Side-chain edits in a minibinder against holo-[acyl-carrier-protein] synthase

The target was holo-[acyl-carrier-protein] synthase from Alphaproteobacteria.

Target sequence: MILGIGTDIVNIDRIGKIYNKFPHRFAHRILSTQEEVIYGQFQNNEQKIRYLAKRFAAKEAFVKALGIGMGDISFRDISILNDARGKPYIKFAKTIEFNMELSISDEHDYAVAFVVLWA

Starting binder sequence: GKRSARKIARIYYSVALAALFRISKRSPLEEEEFKKFLNSLRKGLVEAMKIAGFSSEEVEKAKKVLEKMLKNFPNLKEEDYEKAKKAASS

Predicted complex (target, then binder):
Amino acid sequence: MILGIGTDIVNIDRIGKIYNKFPHRFAHRILSTQEEVIYGQFQNNEQKIRYLAKRFAAKEAFVKALGIGMGDISFRDISILNDARGKPYIKFAKTIEFNMELSISDEHDYAVAFVVLWA
Amino acid sequence: GKRSARKIARIYYSVALAALFRISKRSPLEEEEFKKFLNSLRKGLVEAMKIAGFSSEEVEKAKKVLEKMLKNFPNLKEEDYEKAKKAASS
């Protein structure tokens, strides 16, 4: 049974502009501690900006799928990680009793994320 | 431009199809749930594009492209789902 669906589309260049203005503060606000470790390994600004854009889009999509009734959710409480095969998945700090499916693409100028919650 | 809107619709369809395929492998969807998925897919594209700053003309173009792709949905084969999974990046 589908419980919620969320979508987000993010302009990567716009993320780049925010990154250039607030490079540390922006990343800290949207990344979990686990994601900050991965993020800190990138040497290239382009890699950092694309990582941030994908995480921002995925977390926006997840929050939309959860709905307004979930109260205060910090993006820092959500981790978008990759399994051994490289497939992205959601790790959320709160206990949930539903399944989560995430798809992300950063083709060309946009990061696109799609989240489905189901039982 | 309109070319960007077409590309967005294609990418969006691919990521949504990959998600649907993965869900269907774990728990087959009933007709009502599938209709809910399609309605949410249509609404999600429009809302996300507007927030991302696309013009009304670009949104309409993307909607038309999405609808054309959705008409072909009942005829999809396993290989089409595998292609969509690859298009959805890690």

All structures and binding outcomes described here were predicted by computation, and none was measured.

The first trial changed binder tyrosine 12 to serine, and the variant was predicted to underperform the starting design. Tyr12, in the first helix, had rested against target Thr7 and Phe114, whereas the serine variant could not be placed on the target with confidence. Serine was probably too small to cover the surface that the ring had occupied.

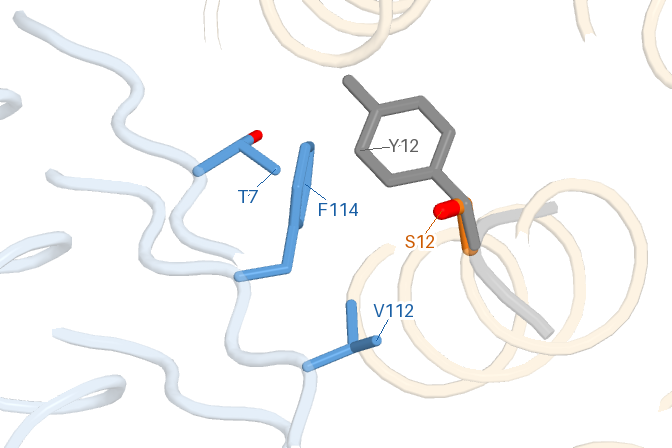
Tyrosine 12 to serine, with the old side chain in gray, the new one in orange, and target Thr7, Val112 and Phe114 in blue. In every panel, a dashed line is a polar contact in that particular model; the description keeps to bonds found in a majority of the models.

When leucine 29 to isoleucine and alanine 52 to leucine were made together, predicted binding went down. Leu29, in a loop, had lain against target Ile2, and Ala52, in the second helix, had only grazed target Ile9. The variant had no reliable bound structure, and the loss could not be assigned to either edit.

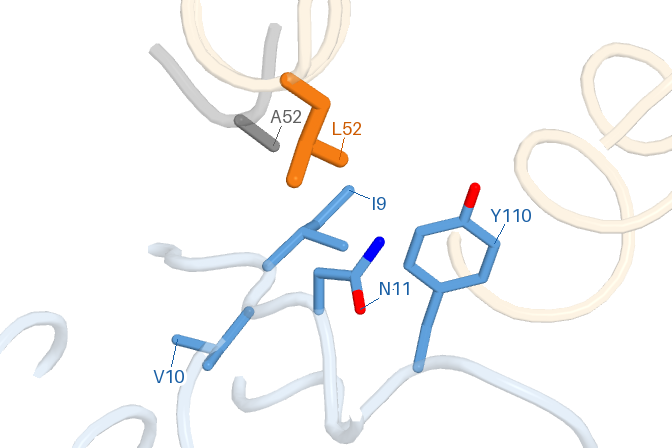
Alanine 52 to leucine, with target Ile9, Val10, Asn11 and Tyr110.

With lysine 36 to asparagine, the modelled association seemed to hold. Neither residue made a lasting target contact from this second-helix position, which was consistent with the neutral result. The starting design was retained.

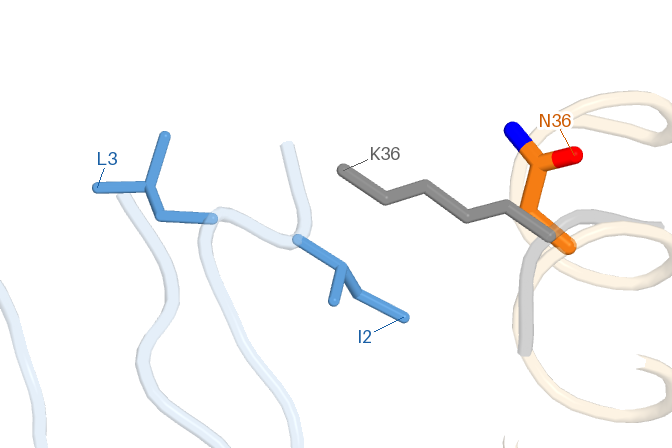
Lysine 36 to asparagine, with target Ile2 and Leu3.

The isoleucine 8 to phenylalanine variant behaved in the predictions as a severely compromised binder. Ile8, in the first helix, had nestled against target Ile9 and Tyr110, and its replacement left the binding mode uncertain. Since both side chains are hydrophobic, the likely difficulty was fitting a larger, rigid ring into this patch.

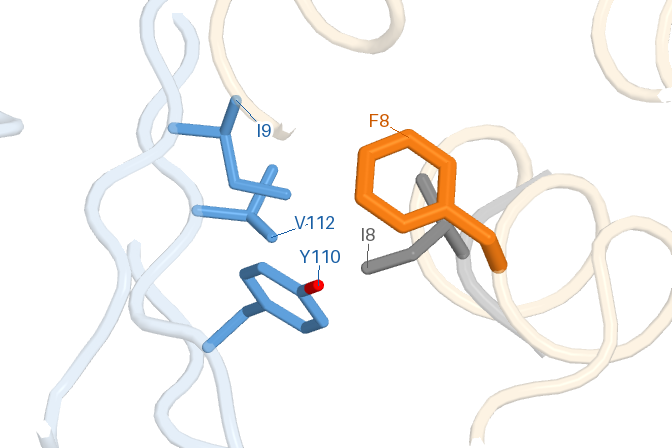
Isoleucine 8 to phenylalanine, with target Ile9, Tyr110 and Val112.

Introduced into the starting design, phenylalanine 54 to aspartate produced a large loss in predicted binding. The loop residue Phe54 had leaned on target Tyr110, and no dependable complex emerged with aspartate. A short, charged side chain presumably gave up the aromatic contact and was costly to bury there.

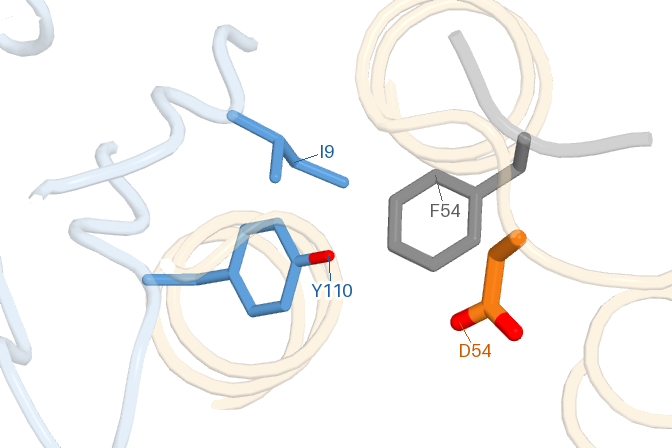
Phenylalanine 54 to aspartate, overlaid on the earlier design's pose, with target Ile9 and Tyr110.

In the arginine 26 to leucine variant, the binder's computed hold on the target was weaker. Arg26, in the first helix, had hydrogen-bonded to target Asn99 and lain against target Trp118. Leucine kept the tryptophan contact but lost the hydrogen bond, suggesting that this position benefited from a polar tip as well as a nonpolar stem.

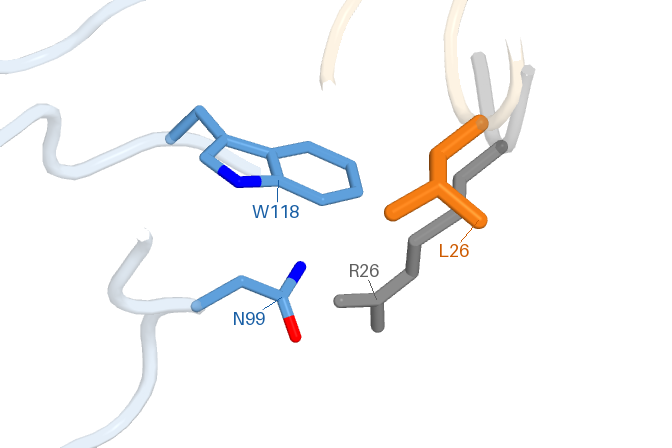
Arginine 26 to leucine, with target Asn99 and Trp118.

The next trial changed tyrosine 12 to histidine, and the variant was predicted to outperform the starting design. His12 met target Thr7 and Phe114 just as tyrosine had, so the contacts did not explain the gain. Taken with the serine trial, the result suggested that a compact ring suited this site better than a longer ring or none. This variant became the best design so far.

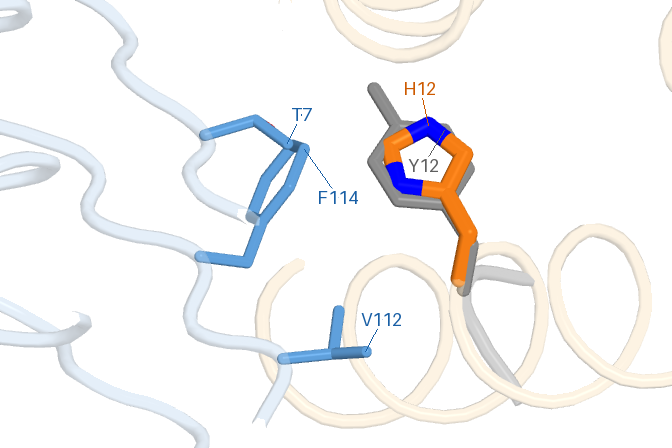
Tyrosine 12 to histidine, with target Thr7, Val112 and Phe114.

When serine 89 was changed to leucine, predicted binding went down sharply. Ser89, in the binder's C-terminal tail, had only brushed target Ile104, yet the leucine variant could not be docked convincingly. So slight a contact did not account for the size of the loss.

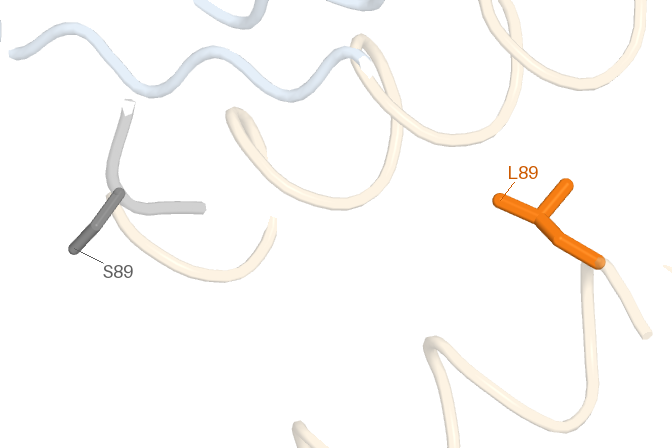
Serine 89 to leucine, overlaid on the earlier design's pose, with no target residue near enough to draw.

With arginine 26 to lysine and glutamate 33 to aspartate, the modelled association seemed to improve greatly. Arg26 had by then contacted only target Trp118, while lysine kept that contact and added a salt bridge to target Glu101. In the second helix, Glu33 had touched target Met1 and hydrogen-bonded to the backbone of Met1 and Ile2. The shorter Asp33 lay against both and retained the bond to Ile2.

Elsewhere, binder Lys36 gained a hydrogen bond to the target Ile2 backbone and binder Arg22 lost its bond to target Ser103. Binder Ala19 and Leu29 drew away from target Phe114 and Ile2, respectively. The new charge pairing and the altered grip on the target's N-terminus may have outweighed these losses, but neither edit was tested alone. Both were carried forward with His12.

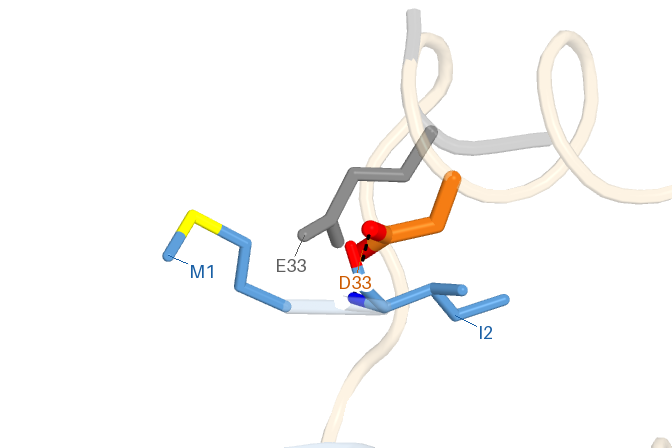
Glutamate 33 to aspartate, with target Met1 and Ile2.

The aspartate 33 to lysine variant behaved as a much poorer binder in the predictions. Asp33 had engaged target Met1 and Ile2, and no trustworthy arrangement was found with lysine. Unlike either acidic residue, a lysine side chain cannot accept a hydrogen bond from a backbone amide, which probably contributed to the loss.

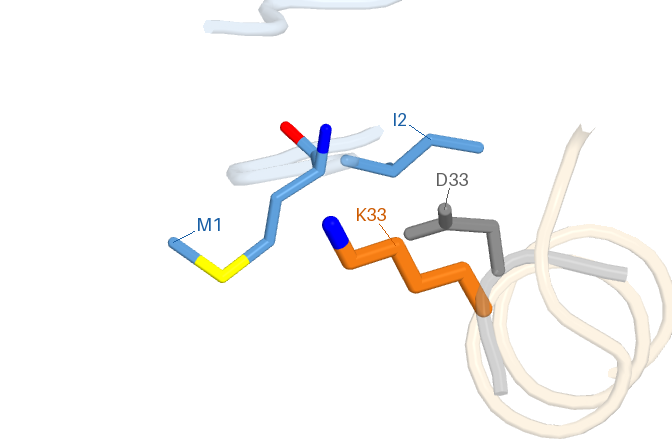
Aspartate 33 to lysine, overlaid on the earlier design's pose, with target Met1 and Ile2.

Introduced into the best design so far, arginine 22 to tyrosine and lysine 36 to leucine produced a large loss in computed binding. Arg22, in the first helix, had lain against target Glu101 and the like-charged Lys87, while Lys36 had bonded to the target Ile2 backbone. The variant's placement was uncertain. Losing the positive charge beside Glu101, the backbone bond or both could have been responsible.

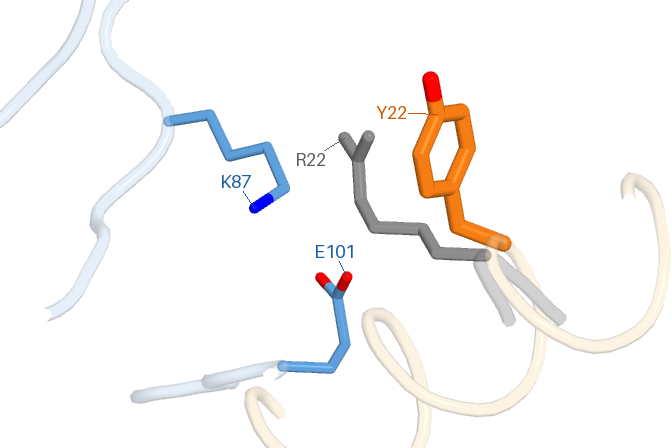
Arginine 22 to tyrosine, overlaid on the earlier design's pose, with target Lys87 and Glu101.

In the variant combining glycine 44 to glutamine with serine 90 to glutamate, the predicted hold on the target was far weaker. Gly44, in the second helix, had skimmed target Thr7, and the terminal Ser90 had skimmed target Lys54 and Gly86. Gln44 lay along target Ile5, Gly6 and Thr7, bonding to the backbone of Ile5 and Thr7, and Glu90 met target Pro88. Binder Arg22 also gained hydrogen bonds to target Leu102 and Ser103, and binder Leu41 reached target Phe114. These added contacts left the loss unexplained, and neither edit could be singled out.

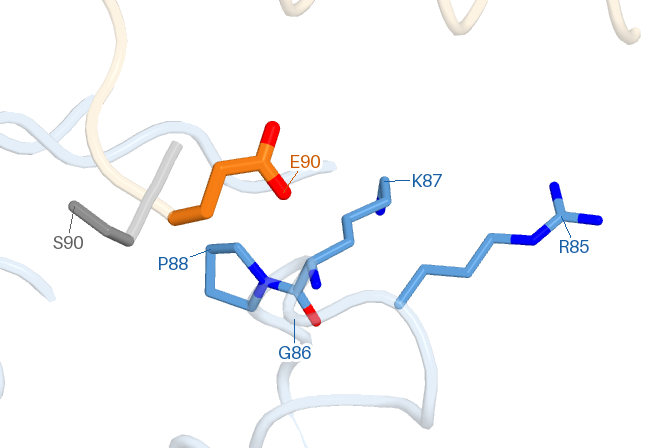
Serine 90 to glutamate, with target Arg85, Gly86, Lys87 and Pro88.

The next trial changed alanine 48 to asparagine, and the variant was predicted to outperform the best design so far. Ala48, in the second helix, had sat against target Asp8 and Ile9. Asparagine preserved those contacts and hydrogen-bonded to target Lys64 and the Thr7 backbone, so its amide apparently served polar groups that a methyl could not. Binder Val15, Arg22 and Lys36 gained contacts with target Ala113, Leu102 and Ile2, respectively, although His12 parted from target Phe114. The edit was carried forward.

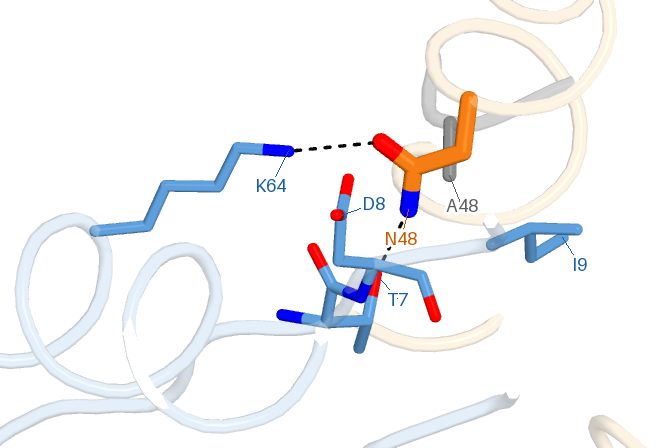
Alanine 48 to asparagine, with target Thr7, Asp8, Ile9 and Lys64.

When valine 15 was changed to asparagine, predicted binding went down. Val15, in the first helix, had covered the target strands at Ser103 to Ser105 and Val112 to Phe114. Asn15 kept the main-chain bond to Ser103 and added hydrogen bonds to Ser105 and the backbone of Ser103 and Val112, but its packing shrank to Ser103 and Ile104. The new bonds probably did not repay the lost nonpolar contact and the cost of burying an amide.

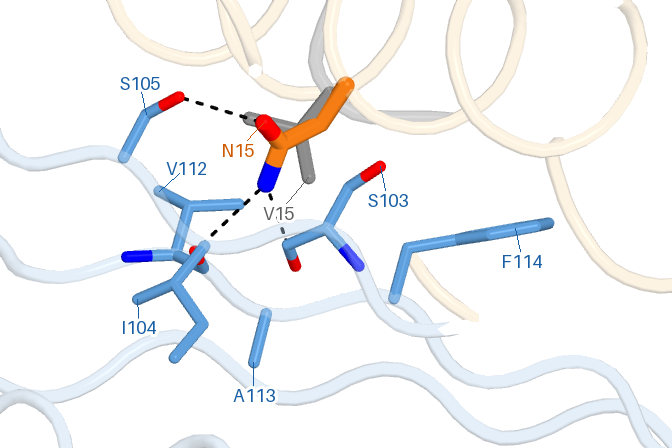
Valine 15 to asparagine, with target Ser103 to Ser105 and Val112 to Phe114.

With methionine 49 to phenylalanine, the computed association seemed to hold. Met49, in the second helix, had scarcely reached target Ile9, whereas the ring settled against it. Binder Ala19 also met target Phe114, and the backbone of binder Ala87 bonded to target Ser105. These additions brought no evident benefit, and the edit was not kept.

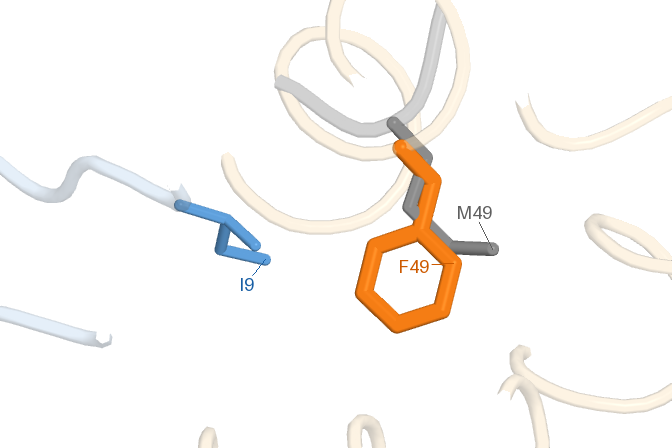
Methionine 49 to phenylalanine, with target Ile9.

The isoleucine 51 to arginine variant behaved in the predictions much like the best design so far. Ile51, in the second helix, had made glancing contact with target Arg14, and arginine instead placed its charge near target Lys64. Any repulsion appeared to be mild, perhaps because solvent screened it. Isoleucine was retained.

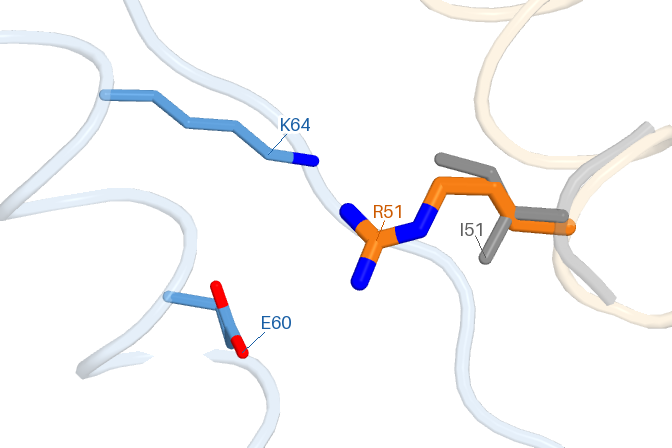
Isoleucine 51 to arginine, with target Glu60 and Lys64.

Introduced into the best design so far, alanine 16 to phenylalanine produced a loss in predicted binding. Both residues met target Phe114 from the first helix, but other contacts shifted. Binder His12 moved from target Thr7 to Val112, binder Val15 and Asp33 lost target Ala113 and Met1, respectively, and binder Phe37 gained target Ile2. The added bulk may have displaced a helix that already sat close to the target.

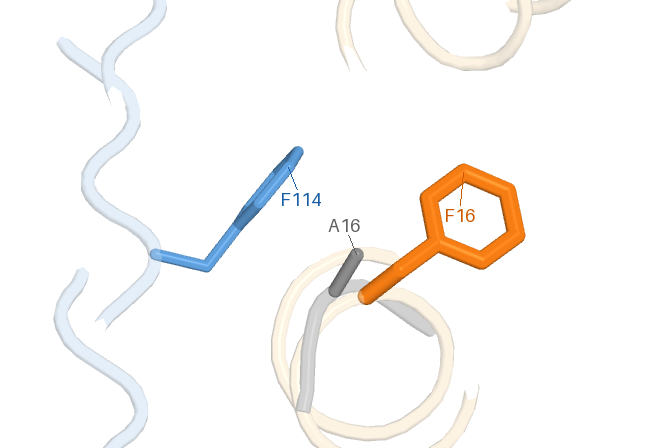
Alanine 16 to phenylalanine, with target Phe114.

In the alanine 19 to leucine variant, the modelled hold on the target was weaker. Ala19, in the first helix, had only lightly touched the target strands, whereas leucine pressed against target Glu101, Leu102 and Phe114 to Val116. Binder His12 again traded target Thr7 for Val112, Val15 lost target Ile104 and Ala113, and Lys26 approached the like charge of target Lys87. Filling this space seemed to disturb the fit of neighbouring residues.

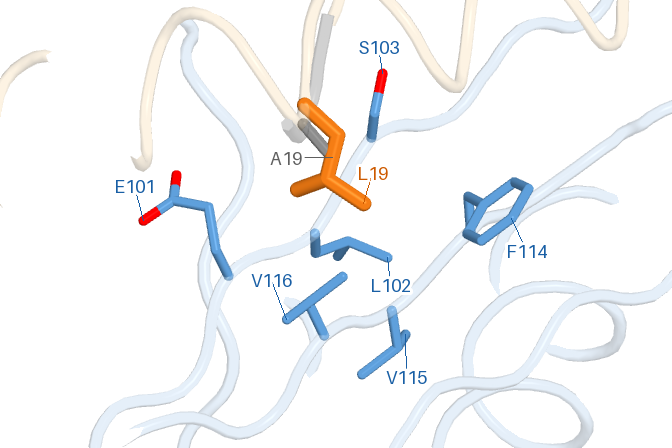
Alanine 19 to leucine, with target Glu101 to Ser103 and Phe114 to Val116.

The next trial changed leucine 20 to methionine, and the variant was predicted to roughly match the best design so far. Leu20, in the first helix, had been in marginal contact with target Ile2, and methionine made no persistent contact. The position appeared to contribute little, and the edit was not kept.

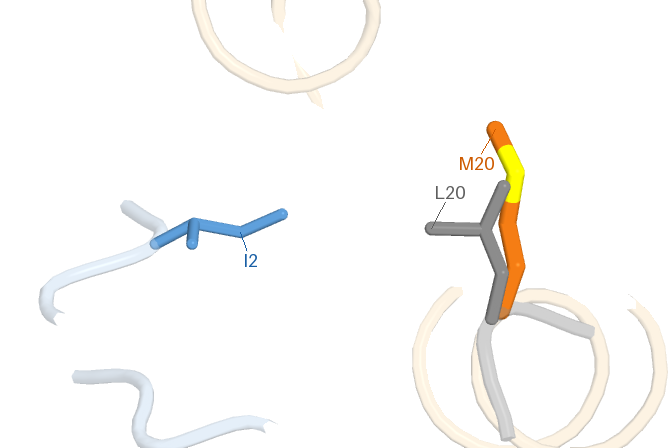
Leucine 20 to methionine, with target Ile2.

The best design overall carried tyrosine 12 to histidine, arginine 26 to lysine, glutamate 33 to aspartate and alanine 48 to asparagine. It was predicted to bind far better than the starting design, with a confidently modelled interface.

Final binder sequence: GKRSARKIARIHYSVALAALFRISKKSPLEEEDFKKFLNSLRKGLVENMKIAGFSSEEVEKAKKVLEKMLKNFPNLKEEDYEKAKKAASS

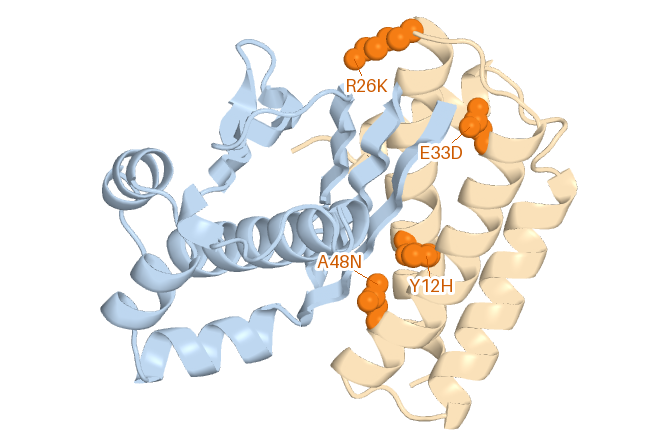
The whole final complex, with the target in pale blue, the binder in pale orange and the side chains that differ from the start as orange spheres.

The predictions favored a binder whose first helix lay close against the target's strands. This meant an aliphatic Ile8 against target Ile9 and Tyr110, a compact His12 ring beside target Thr7, a nonpolar Val15 across the strands bearing target Ser103 and Phe114, and small residues at positions 16 and 19. Outside that helix, they favored an aromatic Phe54 against target Tyr110. Binder Ile11, Ile23 and Phe37 added hydrophobic contacts but were never varied.

Around this core, the predictions favored polar side chains with specific partners, such as Asn48 with target Lys64 and the Thr7 backbone. Binder Lys26 with target Glu101 and Trp118, and binder Asp33 with the target Ile2 backbone, were favored as a pair. So was keeping binder Arg22 beside target Glu101 together with Lys36 at target Ile2.

The predictions disfavored extra bulk at binder positions 8, 16, 19 and 89, serine at 12, polar replacements at 15 and 54, leucine at 26 and charge reversal at 33. The edits at 20, 49 and 51 made little difference, and added contacts alone were an unreliable sign of better predicted binding.